# Nanobody design against a phage tail fiber assembly protein

Target, a phage tail fiber assembly protein: MKDAEAEKLFRIREAEGTKNSLMQVAGEHIAPLQDAADLEIATEEETSLLEAWKKYRVLLNRVDTSTAPDIEWPIIPAL

Starting nanobody, numbered sequentially along the chain: QVQLQESGGGLVQPGGSLRLSCAASGTSDIYLVAGWYRQAPGKERELVASINHKDDTLYAESVEGRFTISRDNVKNTLYLQMNSLKPEDTAMYYCRDYPYNSWGQGTQVTVSS

Computed backbone of the complex, before any changes:
Amino acid sequence: MKDAEAEKLFRIREAEGTKNSLMQVAGEHIAPLQDAADLEIATEEETSLLEAWKKYRVLLNRVDTSTAPDIEWPIIPAL
Amino acid sequence: QVQLQESGGGLVQPGGSLRLSCAASGTSDIYLVAGWYRQAPGKERELVASINHKDDTLYAESVEGRFTISRDNVKNTLYLQMNSLKPEDTAMYYCRDYPYNSWGQGTQVTVSS
Repeated sequence: MKDAEAEKLFRIREAEGTKNSLMQVAGEHIAPLQDAADLEIATEEETSLLEAWKKYRVLLNRVDTSTAPDIEWPIIPAL
Repeated sequence: QVQLQESGGGLVQPGGSLRLSCAASGTSDIYLVAGWYRQAPGKERELVASINHKDDTLYAESVEGRFTISRDNVKNTLYLQMNSLKPEDTAMYYCRDYPYNSWGQGTQVTVSS
């Protein structure tokens, strides 16, 4: 019983770390694209990428890590 | 399409060492967040080790101090160094890339006297 509880907490902690890491990655991709959009100099490609990364971050933020290991992670945008 | 392939498994005596590799094809931006899992016969697949985009690592208690996860971004390869192997480490070992939701096919590790 305690071993099962420790294993569950380990998986949740790992899932939280994964979510936080991917959120940071998404933010790093979004920031320069958002700057281009804010300055009204974004290309069509940059605008499309910005939308894809924002959708990814929205889905990622919704991930419930308490359901580890049964988490369906959103797929990162094509790089 | 991302494809992952493990290698480096085998038969080893207790106390021995093995180094597992997981090679990726189909992209050069791989293993931003990645991990190794294992599954022994009749048991559920369990997380062994993970590494994030800043090289922070996390290990299952049963392997901490004995196993080391690492990656080589030039070769697009994920590694698991396994030292001081025990019979209970016997399992099929799988690599995973979290951003692409990709799994390898597995490599067998057998620790037997």

All structures and outcomes here come from computed predictions, not from measurements of binding.

## CDR2 and CDR3 on the target's helical face

Trial 1 made S50Y in CDR2, where the binder's Ser50 rested against the target's Glu14. Predicted affinity went up sharply. Tyr50 packed on target Glu14 and Thr18 and hydrogen-bonded to both backbones and to the Thr18 side chain, while framework Tyr37 gained hydrogen bonds to target Arg11 and Glu14. The long, hydroxyl-tipped ring probably filled space that serine could not reach. This design became the baseline.

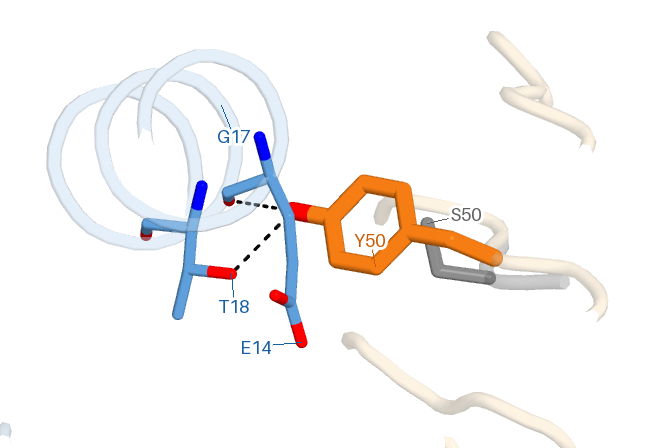
S50Y beside target Glu14, Gly17 and Thr18, with the old side chain gray, the new one orange and target residues blue. The close-ups each come from a single predicted structure, whose polar contacts are dashed; only those that persist from model to model count as bonds in the text.

Trial 2 combined Y31F, Y50S and P99A. Tyr31 in CDR1 had no steady contact, Tyr50 held the bonds just described, and Pro99 in CDR3 touched target Leu22 and Ile76. For this variant, predicted affinity fell below the baseline. Phe31 made no steady contact, Ala99 lost Leu22, and Ser50 kept only its packing on Glu14. Undoing the first mutation was the likeliest cause, though this trial did not separate the three.

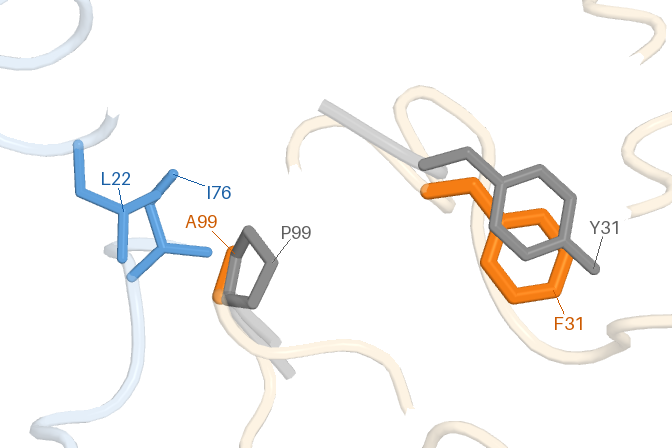
P99A and Y31F, shown with target Leu22 and Ile76.

Trial 3 made Y98R in CDR3, where Tyr98 hydrogen-bonded to target Glu14 and packed on Glu14 and Thr18. The binder was predicted to underperform the baseline by a wide margin. Arg98 formed a salt bridge with Glu14 but sat near the target's Arg11, and binder Tyr37 lost both hydrogen bonds. Repulsion and disturbed neighbors may have outweighed the new ion pair.

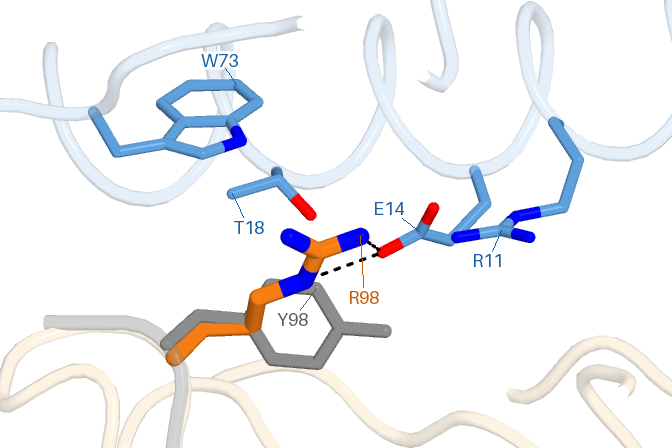
Y98R with target Arg11, Glu14, Thr18 and Trp73.

Trial 4 replaced the same tyrosine with Y98T. In the prediction, this mutant looked like a wash. Thr98 gave up the target's Glu14 and Thr18 and packed on Trp73, while binder Tyr37 and Tyr50 lost some contacts. The ring was apparently dispensable when its replacement was small and uncharged. The baseline kept Tyr98.

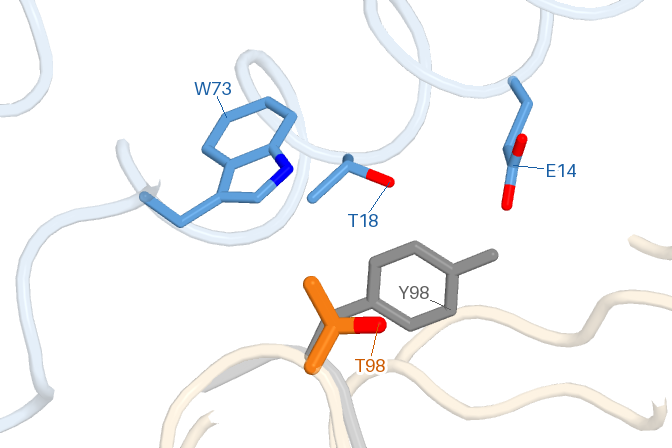
Y98T with target Glu14, Thr18 and Trp73.

## CDR2 and the margins of the site

Trial 5 made N52L at a CDR2 residue that only grazed the target's Ser21. Predicted affinity dropped steeply. Leu52 packed on target Gly17 and Ser21, but binder Tyr50 lost its hydrogen bonds and packing with Thr18 and picked up a bond to the Arg13 backbone. The bulkier, nonpolar side chain seemed to gain its contacts by displacing a more valuable neighbor.

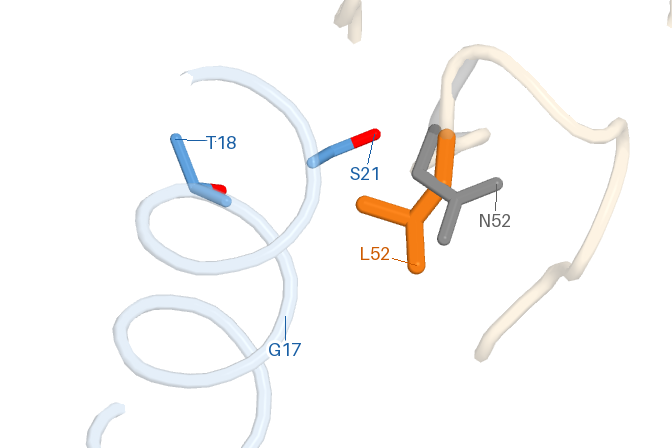
N52L with target Gly17, Thr18 and Ser21.

Trial 6 made Y59M in CDR2, where Tyr59 lay just within reach of target Phe10. For this variant, modelled affinity stayed level. Met59 was equally marginal, suggesting that the position contributed little, and the mutation was not kept.

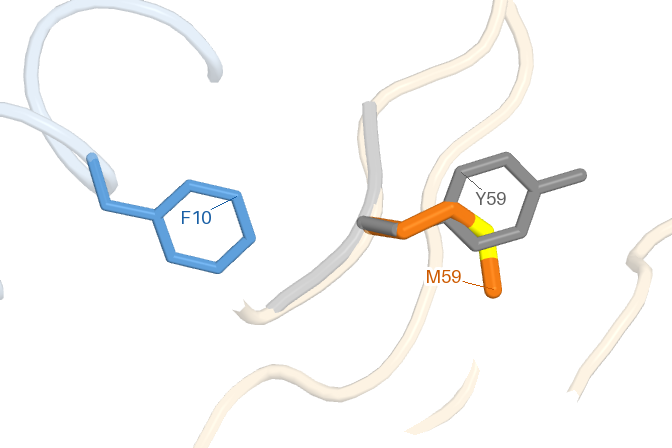
Y59M beside target Phe10.

Trial 7 tested P99A alone. Pro99 packed on target Leu22 and Ile76 and shared a backbone hydrogen bond with Ile76. The binder was predicted to perform like the baseline, which was retained. Ala99 lost Leu22 but kept both interactions with Ile76, so the proline ring appeared unnecessary. This also made P99A an unlikely source of the decline in trial 2.

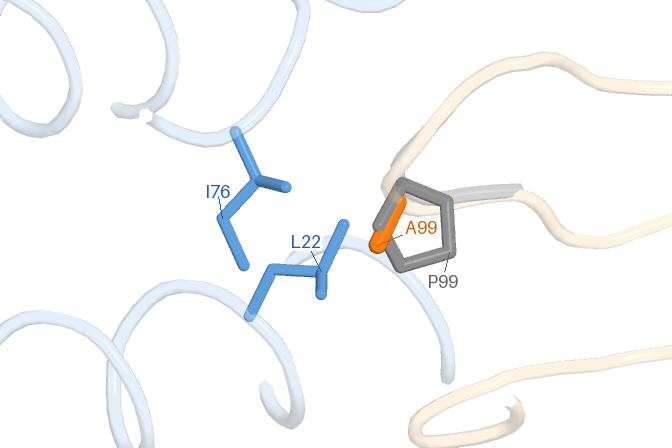
P99A with target Leu22 and Ile76.

Trial 8 made L58E in CDR2, where Leu58 packed on target Arg13 and Glu14. The mutant looked like a step backward in the prediction. Glu58 formed a salt bridge with Arg13 and touched Phe10, and binder Arg96 paired with Glu14. Exposed salt bridges often yield little because water competes for the charges, and these may not have repaid the lost leucine packing.

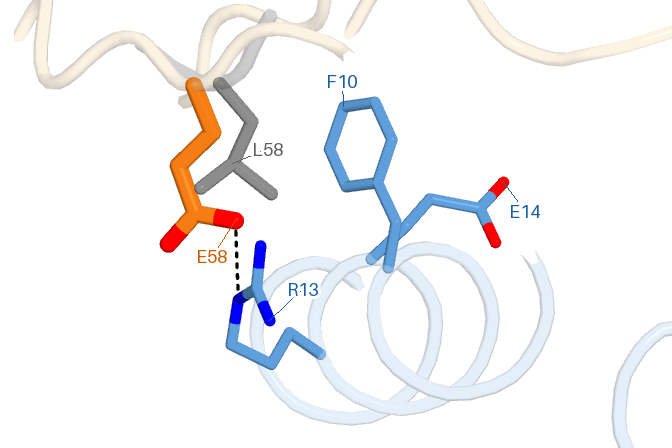
L58E with target Phe10, Arg13 and Glu14.

Trial 9 made H53Y in CDR2. His53 hydrogen-bonded to target Ser21 and Gln24 and packed on both, as well as on Val25. Predicted affinity went up. Tyr53 packed on the same residues, bonded to Ser21 through its backbone, and reached Glu28 with both packing and a hydrogen bond. Better nonpolar coverage of the helix may have helped. The mutation joined the baseline.

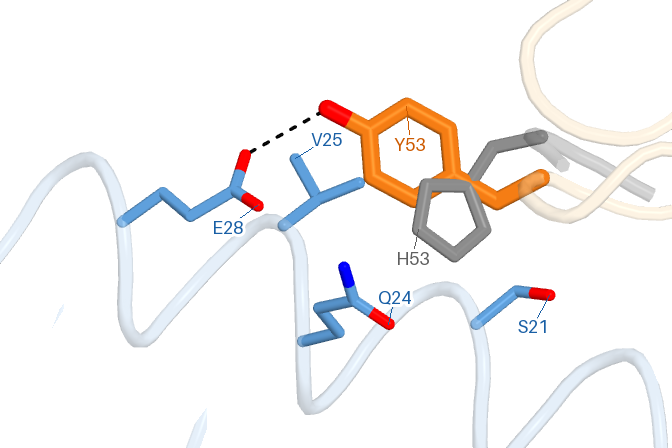
H53Y with target Ser21, Gln24, Val25 and Glu28.

Trial 10 made N52D, with Asn52 now brushing target Gly17 and Ser21. For this variant, predicted affinity held level. Asp52 packed on Gly17. Elsewhere, binder Arg96 gained a salt bridge to target Glu14, while Pro99 lost its backbone bond to Ile76. Aspartate, polar and close to asparagine in size, seemed to fit similarly, but it was not adopted in this trial.

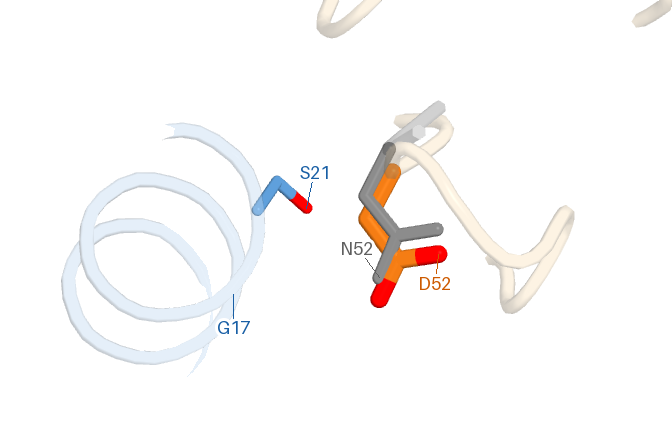
N52D with target Gly17 and Ser21.

Trial 11 made Y59F, removing the hydroxyl from the tyrosine that skimmed target Phe10. The binder was predicted to match the baseline, which stayed unchanged. Phe59 made the same faint contact, again suggesting a permissive position.

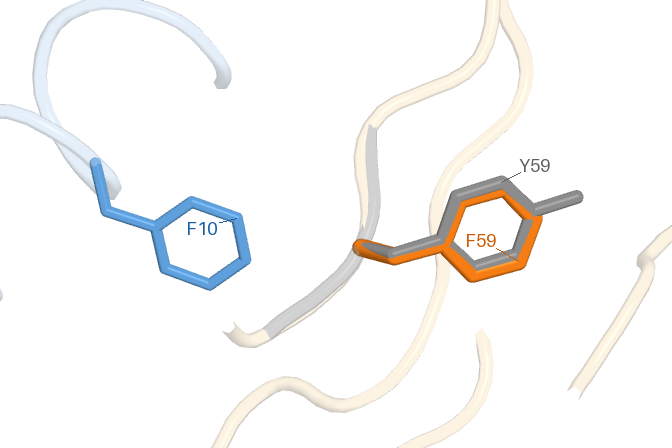
Y59F beside target Phe10.

## Contacts across the CDR loops

Trial 12 combined V33T, L58K and Y98K. Val33 in CDR1 packed on target Thr18 and Leu22, Leu58 on Arg13 and Glu14, and Tyr98 on Glu14 and Thr18. The mutant looked like a large step backward in the prediction. It could not be placed reliably on the target, so no new contacts could be read. Lysines near target Arg11 and Arg13 were a plausible problem, as was lost nonpolar packing, but no single mutation could be blamed.

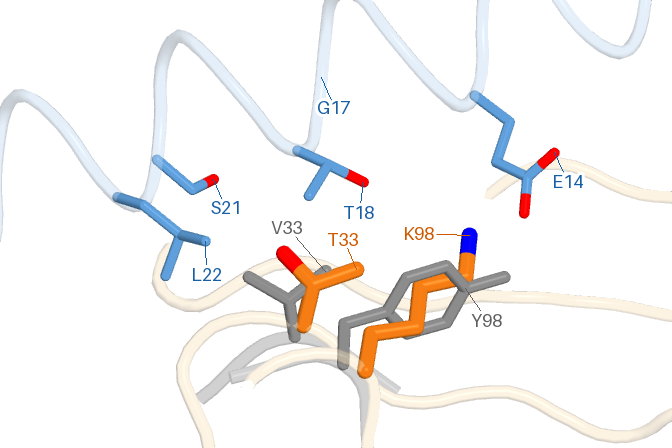
Y98K and V33T, with the variant laid onto the earlier design's pose, near target Glu14, Gly17, Thr18, Ser21 and Leu22.

Trial 13 made N52Q, lengthening the residue that grazed target Gly17 and Ser21. Predicted affinity went down. Gln52 only brushed Gly17, Thr18 and Ser21, so the contacts offered no clear explanation. Together with the leucine and aspartate results, this suggested a preference for short, polar side chains.

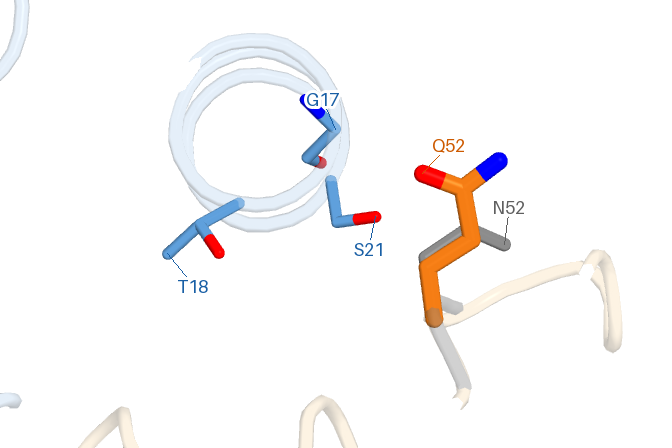
N52Q with target Gly17, Thr18 and Ser21.

Trial 14 combined T27A, N52D and P99G. Thr27 in CDR1 had no steady contact, Asn52 lay lightly against target Gly17 and Ser21, and Pro99 touched Leu22 and Ile76. For this variant, predicted affinity rose. Ala27 and Asp52 added no firm contacts, and Gly99 kept only the backbone bond to Ile76. The contacts did not explain the gain. Glycine may have let CDR3 settle more comfortably, but its effect was not isolated. All three mutations entered the baseline.

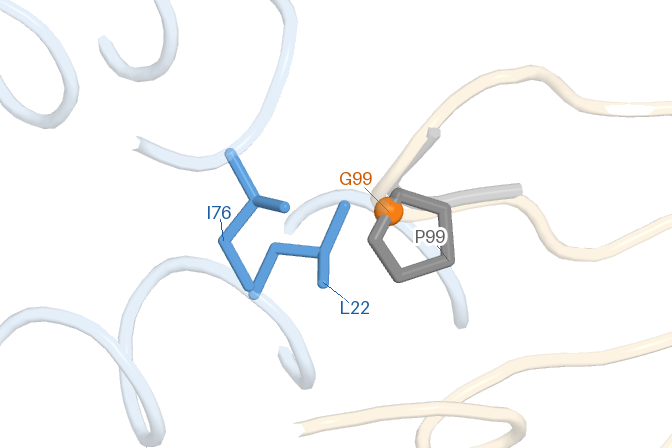
P99G with target Leu22 and Ile76.

Trial 15 combined D29N and L32I in CDR1 with Y98D. Asp29 grazed target His29, Trp53 and Ile76, Leu32 packed on Val25, and Tyr98 bonded to Glu14. The binder was predicted to fall far short of the baseline. Asn29 touched target Leu79, Ile32 lost Val25, and Asp98 bonded to Thr18 but lay near the negative Glu14. Repulsion and lost packing could both have contributed.

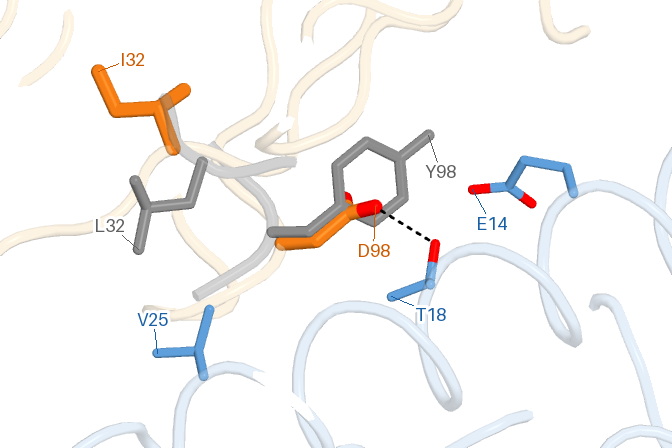
Y98D and L32I with target Glu14, Thr18 and Val25.

Trial 16 made Y53L, replacing the ring that spanned target Ser21, Gln24, Val25 and Glu28. The modelled result looked like a wash. Leu53 kept the backbone bond to Ser21 and packed on Ser21 and Gln24, while binder Tyr31 gained contacts with target Val25, His29 and Ile76. The Glu28 hydrogen bond thus appeared optional, perhaps because Tyr31 compensated. The baseline kept Tyr53.

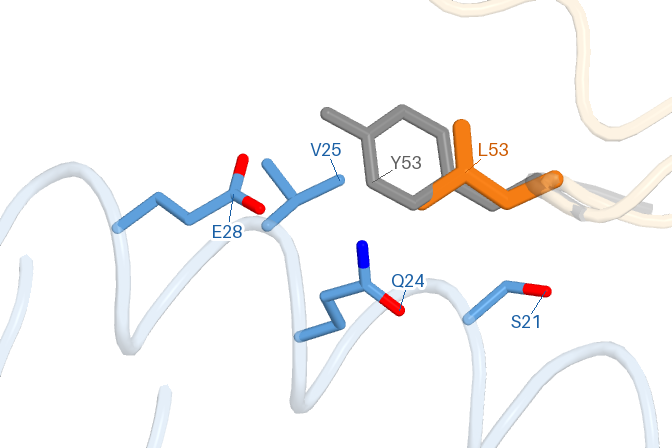
Y53L with target Ser21, Gln24, Val25 and Glu28.

Trial 17 combined Y53Q, L58K and Y100R. Tyr53 covered the target from Ser21 to Glu28, Leu58 packed on Arg13 and Glu14, and Tyr100 in CDR3 packed on Ile76. Predicted affinity dropped sharply. The binder took a different pose, with Gln53 on target Trp73, Lys58 on Ile76 and Leu79, and Arg100 paired with Glu14 near Arg11. Making three packing residues more polar at once probably undermined the original arrangement.

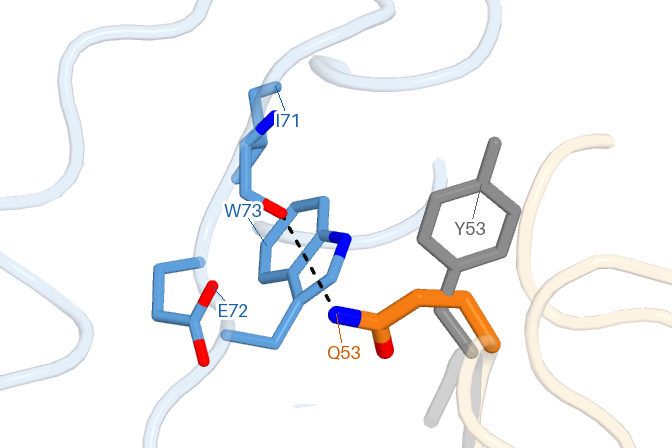
Y53Q, with the old binder laid onto the new pose, near target Ile71, Glu72 and Trp73.

## The Glu14 patch and the Ile76 loop

Trial 18 made Y50N. Tyr50 packed on target Glu14 and Gly17 and hydrogen-bonded to Thr18 and the Glu14 backbone. For this variant, predicted affinity fell far below the baseline. Asn50 still packed on and bonded to Glu14 but missed Gly17 and Thr18, and binder Tyr37 lost its bond to Glu14. Like serine, asparagine seemed too short to do the tyrosine's job.

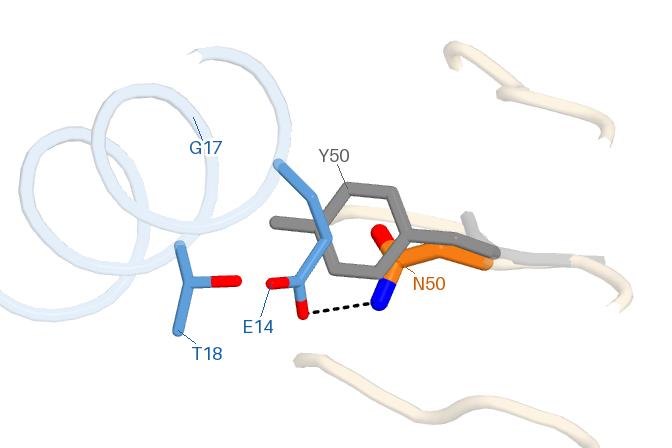
Y50N with target Glu14, Gly17 and Thr18.

Trial 19 made G99V, where Gly99 touched the target through its backbone bond to Ile76. The binder was predicted to underperform the baseline. Val99 packed on target Leu22 and Val25 but lost that bond, and binder Tyr37 and Leu47 lost contact with Arg11. Its branched side chain may have shifted the backbone in a way that glycine, alanine and proline did not.

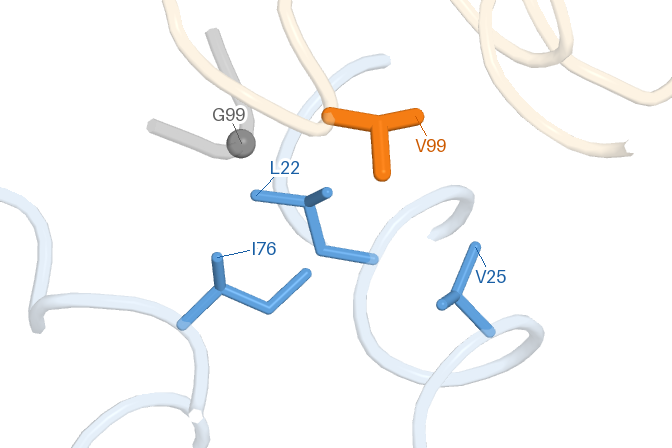
G99V with target Leu22, Val25 and Ile76.

## What the target wants from a binder

The best design came from trial 14 and carried T27A, S50Y, N52D, H53Y and P99G. It had a confidently modelled interface and was predicted to bind far better than the start.

Final sequence: QVQLQESGGGLVQPGGSLRLSCAASGASDIYLVAGWYRQAPGKERELVAYIDYKDDTLYAESVEGRFTISRDNVKNTLYLQMNSLKPEDTAMYYCRDYGYNSWGQGTQVTVSS

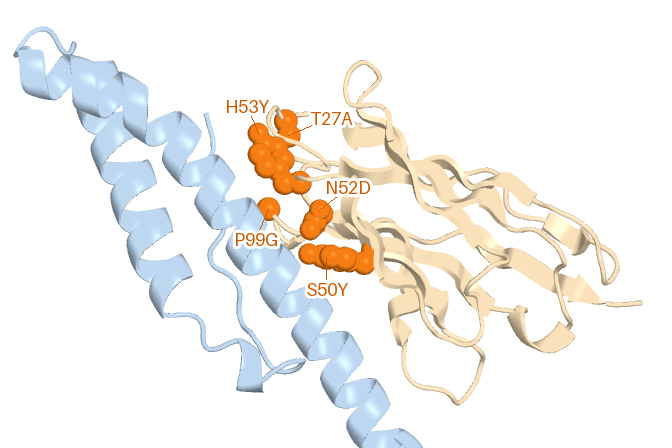
The final complex, with the target pale blue, the binder pale orange and side chains that differ from the start as orange spheres.

The predictions most clearly favored tyrosine at binder position 50, reaching across target Glu14, Gly17 and Thr18. Binder Tyr37, Leu47 and Leu58 surrounded it, covering the target from Phe10 to Glu14. Position 53 favored a large, mostly nonpolar side chain on target Ser21 and Gln24, with tyrosine and leucine performing alike. Position 52 favored the short, polar asparagine or aspartate, while position 59 accepted both substitutions tried.

In CDR3, the predictions favored an uncharged residue at 98, either tyrosine or threonine. At 99, glycine, alanine and proline all allowed the backbone to pair with target Ile76. Binder Leu32, Val33 and Tyr100 supplied further packing but were never changed alone.

The predictions disfavored short side chains at 50, leucine or glutamine at 52, valine at 99, and new charges at 58 or 98. With Arg11, Arg13 and Glu14 clustered on the target, either charge risked meeting a like one, and every variant that put a charge at those two positions fared worse, even when it formed a salt bridge.